Changes in an 81-residue minibinder against a cytochrome c domain-containing protein, mutant by mutant

The target is a cytochrome c domain-containing protein from Betaproteobacteria.

Target sequence: MKSSFAFLVLSASMALPAWGAGSVDAGRLIFPVCQSCHTDPVTAPRFTPYRFNGTELLGAFQRTPQMNVYADLGTQTIGDLATYLGLPDSNDTDRLLDWGEDTFPQLLSPRRQTTGQALGYTYRFYPDTGVYVGTKDGIVWLYESRAPGASLDTIVRLGTMRSYLDQMPNNR

Starting binder: MKLKTIKKLVKKVFKEQGIDVKDLKLVKYDKTPPTSYRFQDDKYSVLVWDIDGTVYILLYEKNDKGEPDELAFYVFENVED

The two are predicted to dock like this:
Amino acid sequence: MKSSFAFLVLSASMALPAWGAGSVDAGRLIFPVCQSCHTDPVTAPRFTPYRFNGTELLGAFQRTPQMNVYADLGTQTIGDLATYLGLPDSNDTDRLLDWGEDTFPQLLSPRRQTTGQALGYTYRFYPDTGVYVGTKDGIVWLYESRAPGASLDTIVRLGTMRSYLDQMPNNR
Amino acid sequence: MKLKTIKKLVKKVFKEQGIDVKDLKLVKYDKTPPTSYRFQDDKYSVLVWDIDGTVYILLYEKNDKGEPDELAFYVFENVED
Repeated sequence: MKSSFAFLVLSASMALPAWGAGSVDAGRLIFPVCQSCHTDPVTAPRFTPYRFNGTELLGAFQRTPQMNVYADLGTQTIGDLATYLGLPDSNDTDRLLDWGEDTFPQLLSPRRQTTGQALGYTYRFYPDTGVYVGTKDGIVWLYESRAPGASLDTIVRLGTMRSYLDQMPNNR
Repeated sequence: MKLKTIKKLVKKVFKEQGIDVKDLKLVKYDKTPPTSYRFQDDKYSVLVWDIDGTVYILLYEKNDKGEPDELAFYVFENVED
């Protein structure tokens, strides 16, 4: 196996979509408007292209006459909604972290791993290495609790959930 | 594994990223396996894990808001002293 890490290097470069990270809470307040017509649960596969992707969501509003009025919500609001569409799908966070455990089984060993939610993060903790990996507001984060100088200001942004999910194999 | 080997890999990462570092200082955490290391200068930081001959290296820097952003992540397998 090669030691190079090309796929994660590329995800860092792709971390800055035009919309940036949105507010989950603001997006949650908007989503009920969508449910007057969309009877699917928020976790439904039909929302996948728009999770953490305000550009695609805006495009859907523009392409679909019944949703044209929502194209005028503005960049922040559409970004907030796209972020909320990503958060309730904890399945995508689980898919990302399952892939991470398969790809880096020693660093992210599932032995005695635990899960949690705190401060807006949805995460797994890997006790063997003291590493936390999780998601918040559409961004993948890593925290190493054992390293000297570990504090909350050392939580590292690893890139967007979208960029990682786009790189994962489609073998389901 | 020897610190010299870890430093060599860290230098290789910076070279591959095209970054010329001059004053990278070691903060070492070596009391509990798996061994982890932190290297820092004014701009860059590196987290390193050595787990059974596999070395994981996370290179990051502070962005314009002062937040740590990943630049690169490397895995070196079967590393020998």

Nobody has measured binding here: the structures and the stronger-or-weaker calls below are all computed, so read them as predictions.

1. The first mutant was D52G/E70P, made on the starting design, which served as the first reference (the best design so far). D52G/E70P was predicted to make binding much weaker, so neither change was kept. Binder D52 sits in a loop and only brushed target Q106. E70, on strand 5, did more: its backbone paired with the backbone of target R157, while its side chain lay against L158 and hydrogen-bonded to Y164. The mutant had no reliable predicted placement on the target. Proline is a poor fit in a hydrogen-bonded strand, which may be part of the reason, but the two changes were not separated.

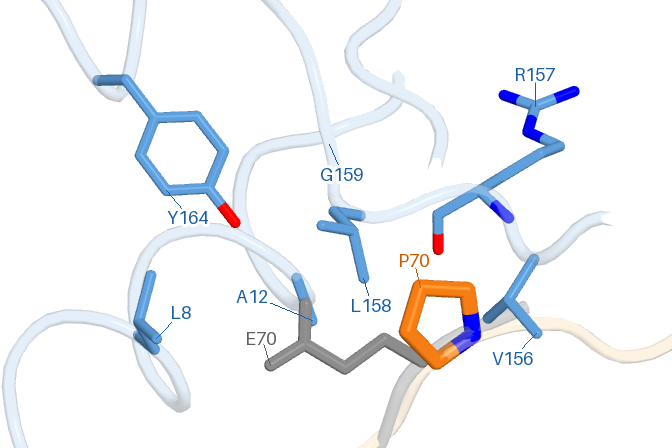
Close-up of E70P laid onto the earlier design's pose, near target R157, L158 and Y164; the old side chain is gray, the new one orange and the target's residues blue. These views use one predicted model apiece and draw its polar contacts as dashes; a bond that most other predictions lack is treated as absent in the text.

2. Next came R38G/L47Y, again on the starting design. Following R38G/L47Y, the modelled binder–target complex showed badly impaired binding, and the reference stayed put. R38 on strand 2 had light contact with target A147, G149, A150 and T154, and L47 on strand 3 had light contact with L142, E144 and A147. Neither looked like an anchor, yet the mutant lost its dependable pose. Glycine removes a long, charged side chain and tyrosine adds bulk, so either could have hurt; the contacts don't say which.

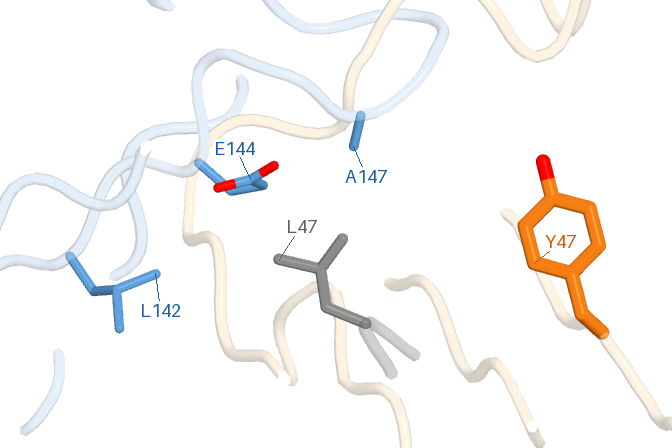
Close-up of L47Y laid onto the earlier design's pose, with target L142, E144 and A147.

3. The third mutant carried a single change, Y56V. Predicted affinity for the Y56V variant went down, by a large margin, and the change was dropped. Y56 is on strand 4, where its side chain lay against target F104, Q106 and L107. With valine there, the model no longer placed the binder with any confidence. Valine is smaller and has no aromatic ring, so it probably covers too little of that patch.

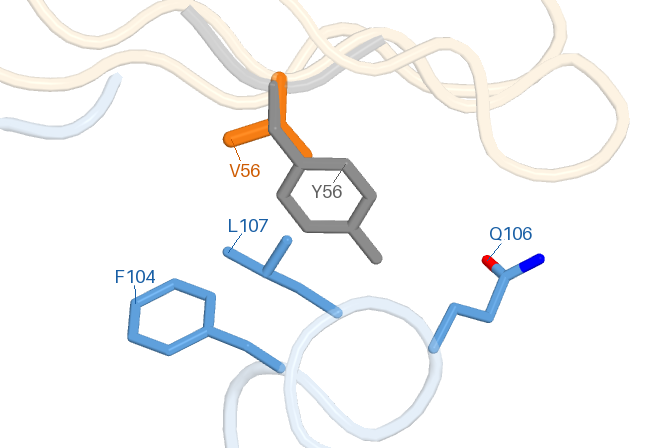
Close-up of Y56V laid onto the earlier design's pose, with target F104, Q106 and L107.

4. T32D/F76T followed. The T32D/F76T variant may well bind the target far less tightly than the reference, according to the prediction, so both changes were discarded. T32, in a loop, used its backbone to hydrogen-bond with target R146. F76, on strand 5, had no lasting contact with the target. No trustworthy pose came back for the mutant. The contacts don't explain this: an acid near R146 is not an obvious clash of charge, and F76 wasn't touching the target at all.

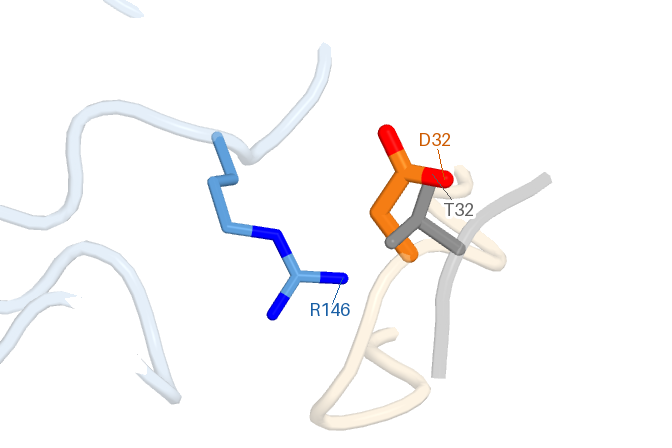
Close-up of T32D laid onto the earlier design's pose, with target R146.

5. Then L58K, alone. Entry L58K, predicted effect: strongly unfavorable for binding, and the reference was unchanged. L58 sits on strand 4 and nestled against target L142, V156 and L158, three greasy side chains. The lysine version had no settled placement. A charged side chain is costly to bury among hydrophobic ones, which is the likely problem.

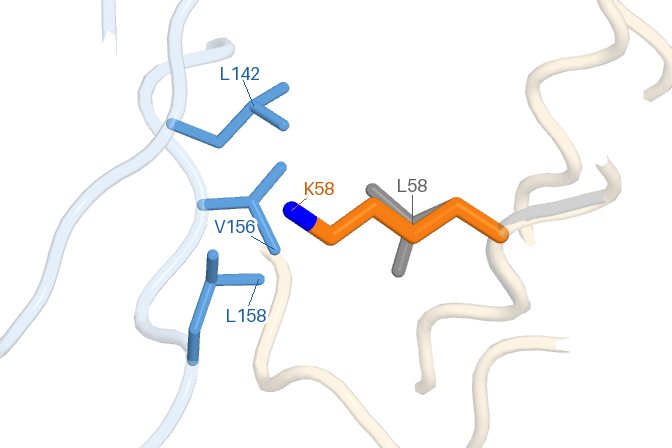
Close-up of L58K laid onto the earlier design's pose, with target L142, V156 and L158.

6. D52N was another single change, at the loop position seen in the first mutant. D52N was predicted to make binding stronger, and it became the new reference. The aspartate had only grazed target Q106; the asparagine formed a hydrogen bond with it. Asparagine is neutral but still polar, so it is a reasonable partner for glutamine's amide, and that contact may account for the gain.

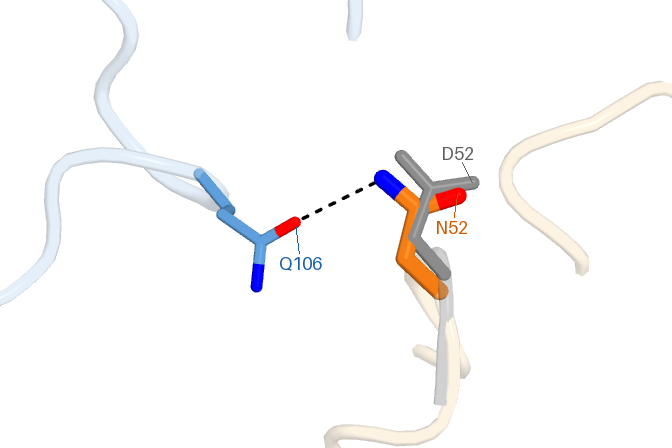
Close-up of D52N, with target Q106.

7. On the D52N reference, the next mutant was L47R/E67D. Following L47R/E67D, the computed complex showed severely impaired binding, and neither change was carried forward. L47 had slight contact with target L142 and E144. E67, on strand 5, both lay against R157 and formed a salt bridge with it. The new pair had no convincing pose. Aspartate keeps the negative charge but is shorter, so it may reach R157 less well; still, L47R came along with it, and the blame can't be assigned.

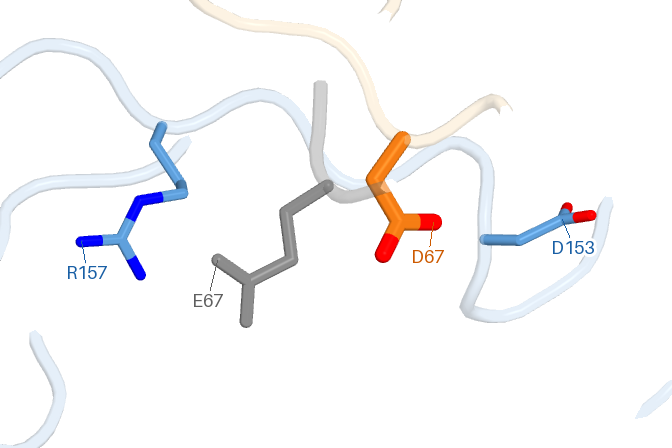
Close-up of E67D laid onto the earlier design's pose, with target D153 and R157.

8. E67T tested the same glutamate by itself. Predicted affinity for the E67T variant went down sharply, and E67 was retained. As before, the glutamate's part was packing and a salt bridge with target R157. Threonine has no charge to offer the arginine, and the model lost its confident placement. Losing that charge pairing is the simplest reading.

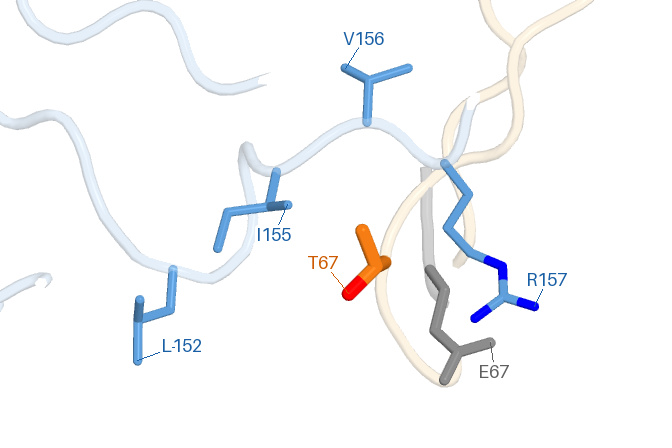
Close-up of E67T laid onto the earlier design's pose, with target R157, V156, I155 and L152.

9. S36T/E70L came next. The S36T/E70L variant may well bind the target more tightly than the reference, by prediction, and both changes were carried forward. S36, on strand 2, had no stable target contact; T36 lightly touched R146. At position 70 the backbone pairing with R157 and the packing against L158 both survived the switch to leucine. The whole pose shifted, though, and L58 lost its contact with L158. Leucine suits a hydrophobic neighbor better than glutamate does, which may have helped, but the two changes were never scored apart.

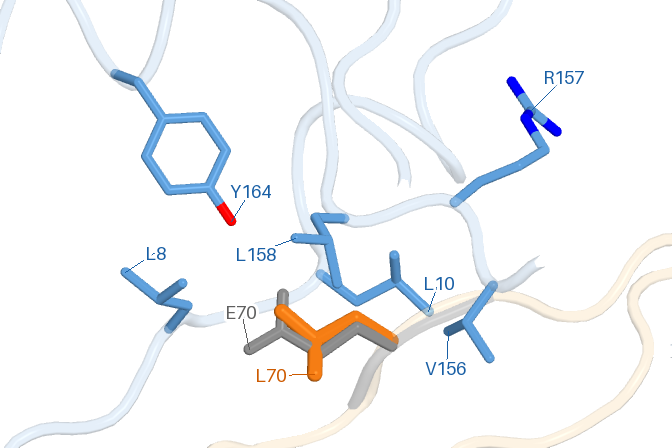
Close-up of E70L, the old binder laid onto the new pose, with target L8, L10, R157, L158 and Y164.

10. The next mutant was Y60M/F73L. Entry Y60M/F73L, predicted effect: unfavorable for binding, so the reference kept Y60 and F73. M60 on strand 4 still packed against target V156, as the tyrosine had. On strand 5, F73 had paired its backbone with F7 and packed on F104 and L107; L73 paired with V9 and L10 instead, kept F104, picked up L10 and lost L107. Elsewhere, E77 gained F5, but E67 lost both its packing and its salt bridge with R157, and P68 came off I155. The lost salt bridge is a plausible cost, though the pair doesn't show which change caused it.

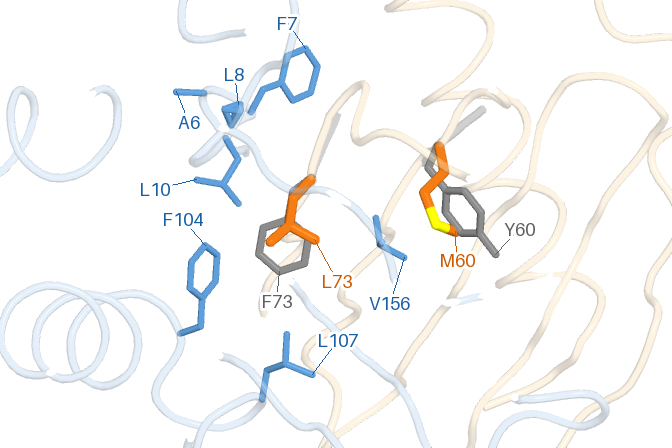
Close-up of F73L and Y60M, with target F7, L10, F104, L107 and V156.

11. I51M was a single change on strand 3. I51M was predicted to make binding much weaker, and it was rejected. I51 lay against target Q106 and L107. Methionine is also hydrophobic, yet the model couldn't settle on a pose. Its longer, more flexible side chain may fit this spot less well than isoleucine's compact, branched one.

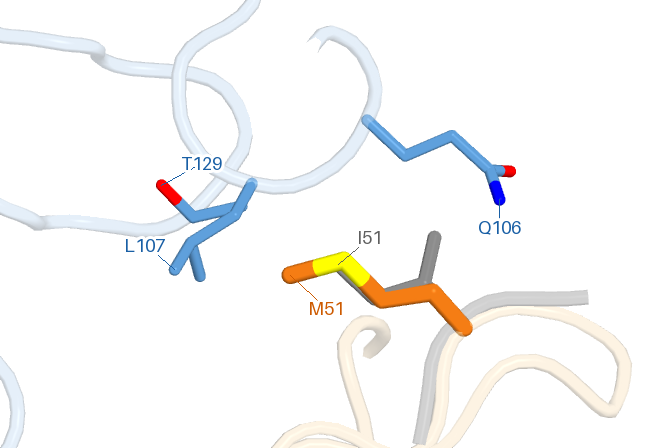
Close-up of I51M laid onto the earlier design's pose, with target Q106, L107 and T129.

12. E77D changed a loop residue near the binder's C-terminal end. Following E77D, the predicted complex showed impaired binding, a plain loss rather than a collapse, and the reference stood. E77 had made only light contact with target K2, S3 and S4; D77 had no lasting contact. The charge is the same, so the shorter side chain probably just falls short.

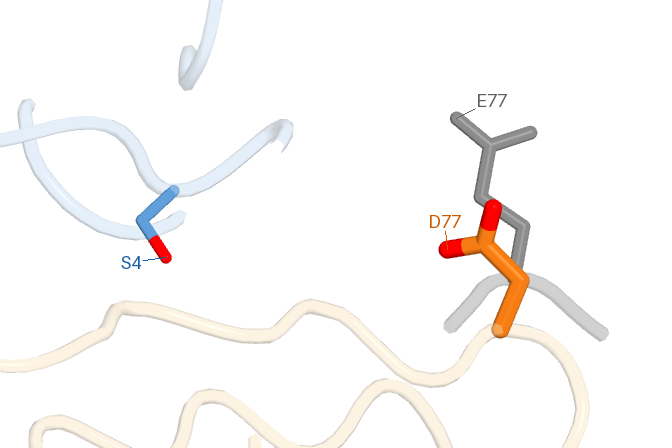
Close-up of E77D, with target S4.

13. L58M/E77D repeated that change alongside a new one on strand 4. Predicted affinity for the L58M/E77D variant went down a long way, and neither change was kept. In this reference L58 packed on target V156, and E77 again had its light touches on K2, S3 and S4. The double mutant had no reliable pose. E77D alone had cost less than this, so L58M probably added to the damage, even though methionine is hydrophobic too.

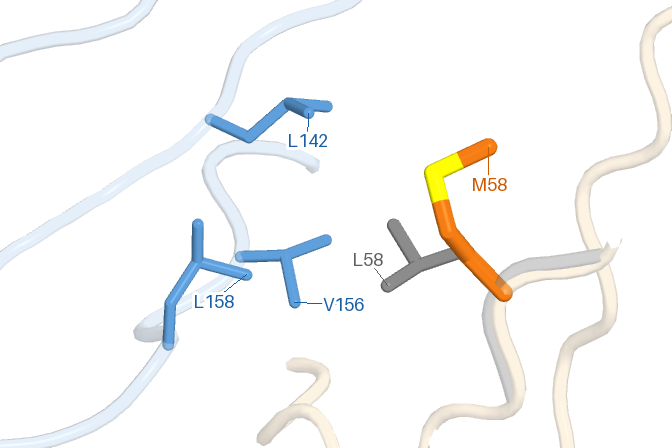
Close-up of L58M laid onto the earlier design's pose, with target L142, V156 and L158.

14. K28E/L70V was tried next. The K28E/L70V variant may well bind the target about as tightly as the reference, by prediction, so the reference was left as it was. K28, on strand 1, packed on target P148; E28 packed on A147 instead. V70 kept the backbone pairing with R157 and the contact with L158, and added packing on R157, while P68 lost I155. Valine and leucine are both hydrophobic, which fits the small net effect, although one change could be masking the other.

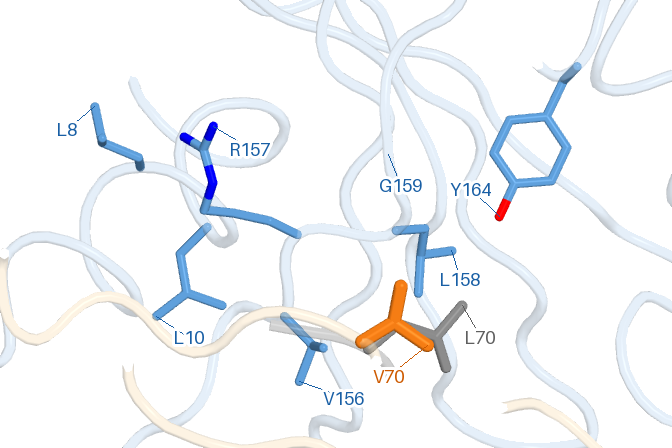
Close-up of L70V, with target L8, L10, R157, L158 and Y164.

15. The last mutant was D30E/Y56F. Entry D30E/Y56F, predicted effect: favorable for binding, and both changes went into the reference. D30, on strand 1, already had a salt bridge with target R146; E30 kept it and added packing on the same arginine. F56 held on to L107 and gained Q106. T36 picked up E144 and A147, and R38's side chain hydrogen-bonded to the backbone of A147. Against that, N52 lost its hydrogen bond to Q106 and P68 lost I155. The longer acid and the retained aromatic ring both fit the result, but the credit can't be divided.

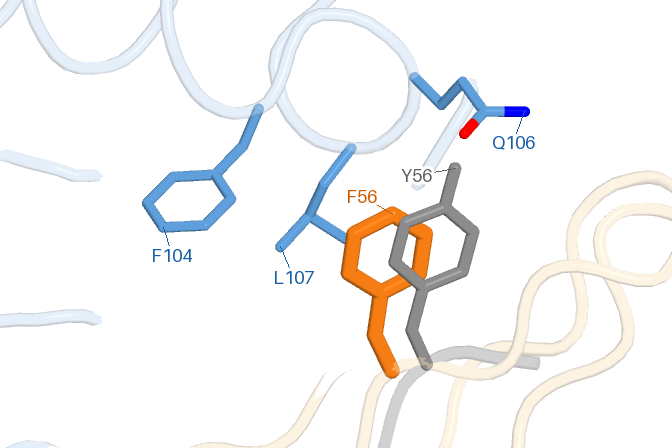
Close-up of Y56F, with target F104, Q106 and L107.

That last mutant is the best design overall, predicted to bind far better than the start. It carries D30E, S36T, D52N, Y56F and E70L.

Final binder: MKLKTIKKLVKKVFKEQGIDVKDLKLVKYEKTPPTTYRFQDDKYSVLVWDINGTVFILLYEKNDKGEPDLLAFYVFENVED

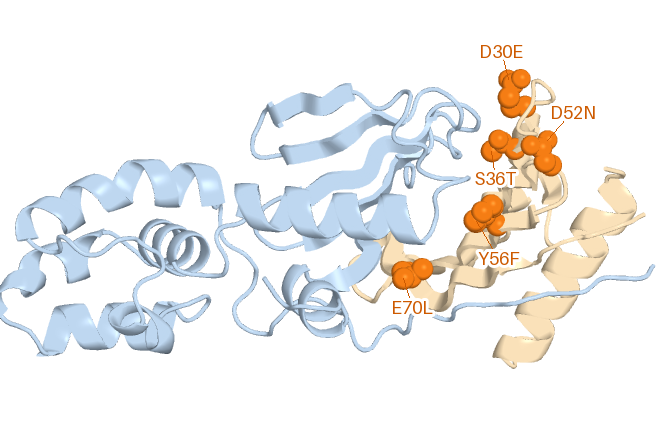
The whole final complex, target pale blue and binder pale orange, with the side chains that differ from the start as orange spheres.

So what does this target seem to want? The predictions favor a hydrophobic center with charged contacts around it. In the final model, W49, I51, F56 and F73 cover target L107, with F73 and V75 also on F104. Position 56 appears to need an aromatic ring: valine failed badly, while phenylalanine was accepted in a winning pair. Isoleucine is the safer choice at 51, and leucine at 58, where lysine failed outright and methionine looked poor in a pair.

Around that center, the predictions favor acids facing the target's arginines. Keep glutamate at 67 for R157; threonine failed there, and aspartate failed alongside another change. Glutamate at 30 looks good for R146, though it was only tested with Y56F. Position 70 seems to tolerate leucine or valine while its backbone pairs with R157, and proline there is a risk. At 52, asparagine beat aspartate, even though its hydrogen bond to Q106 was absent from the final model. At 77, keep glutamate rather than the shorter aspartate.

The things to avoid are charge in the greasy patch, small side chains where a ring is needed, and the assumption that a lightly touching residue is free to change.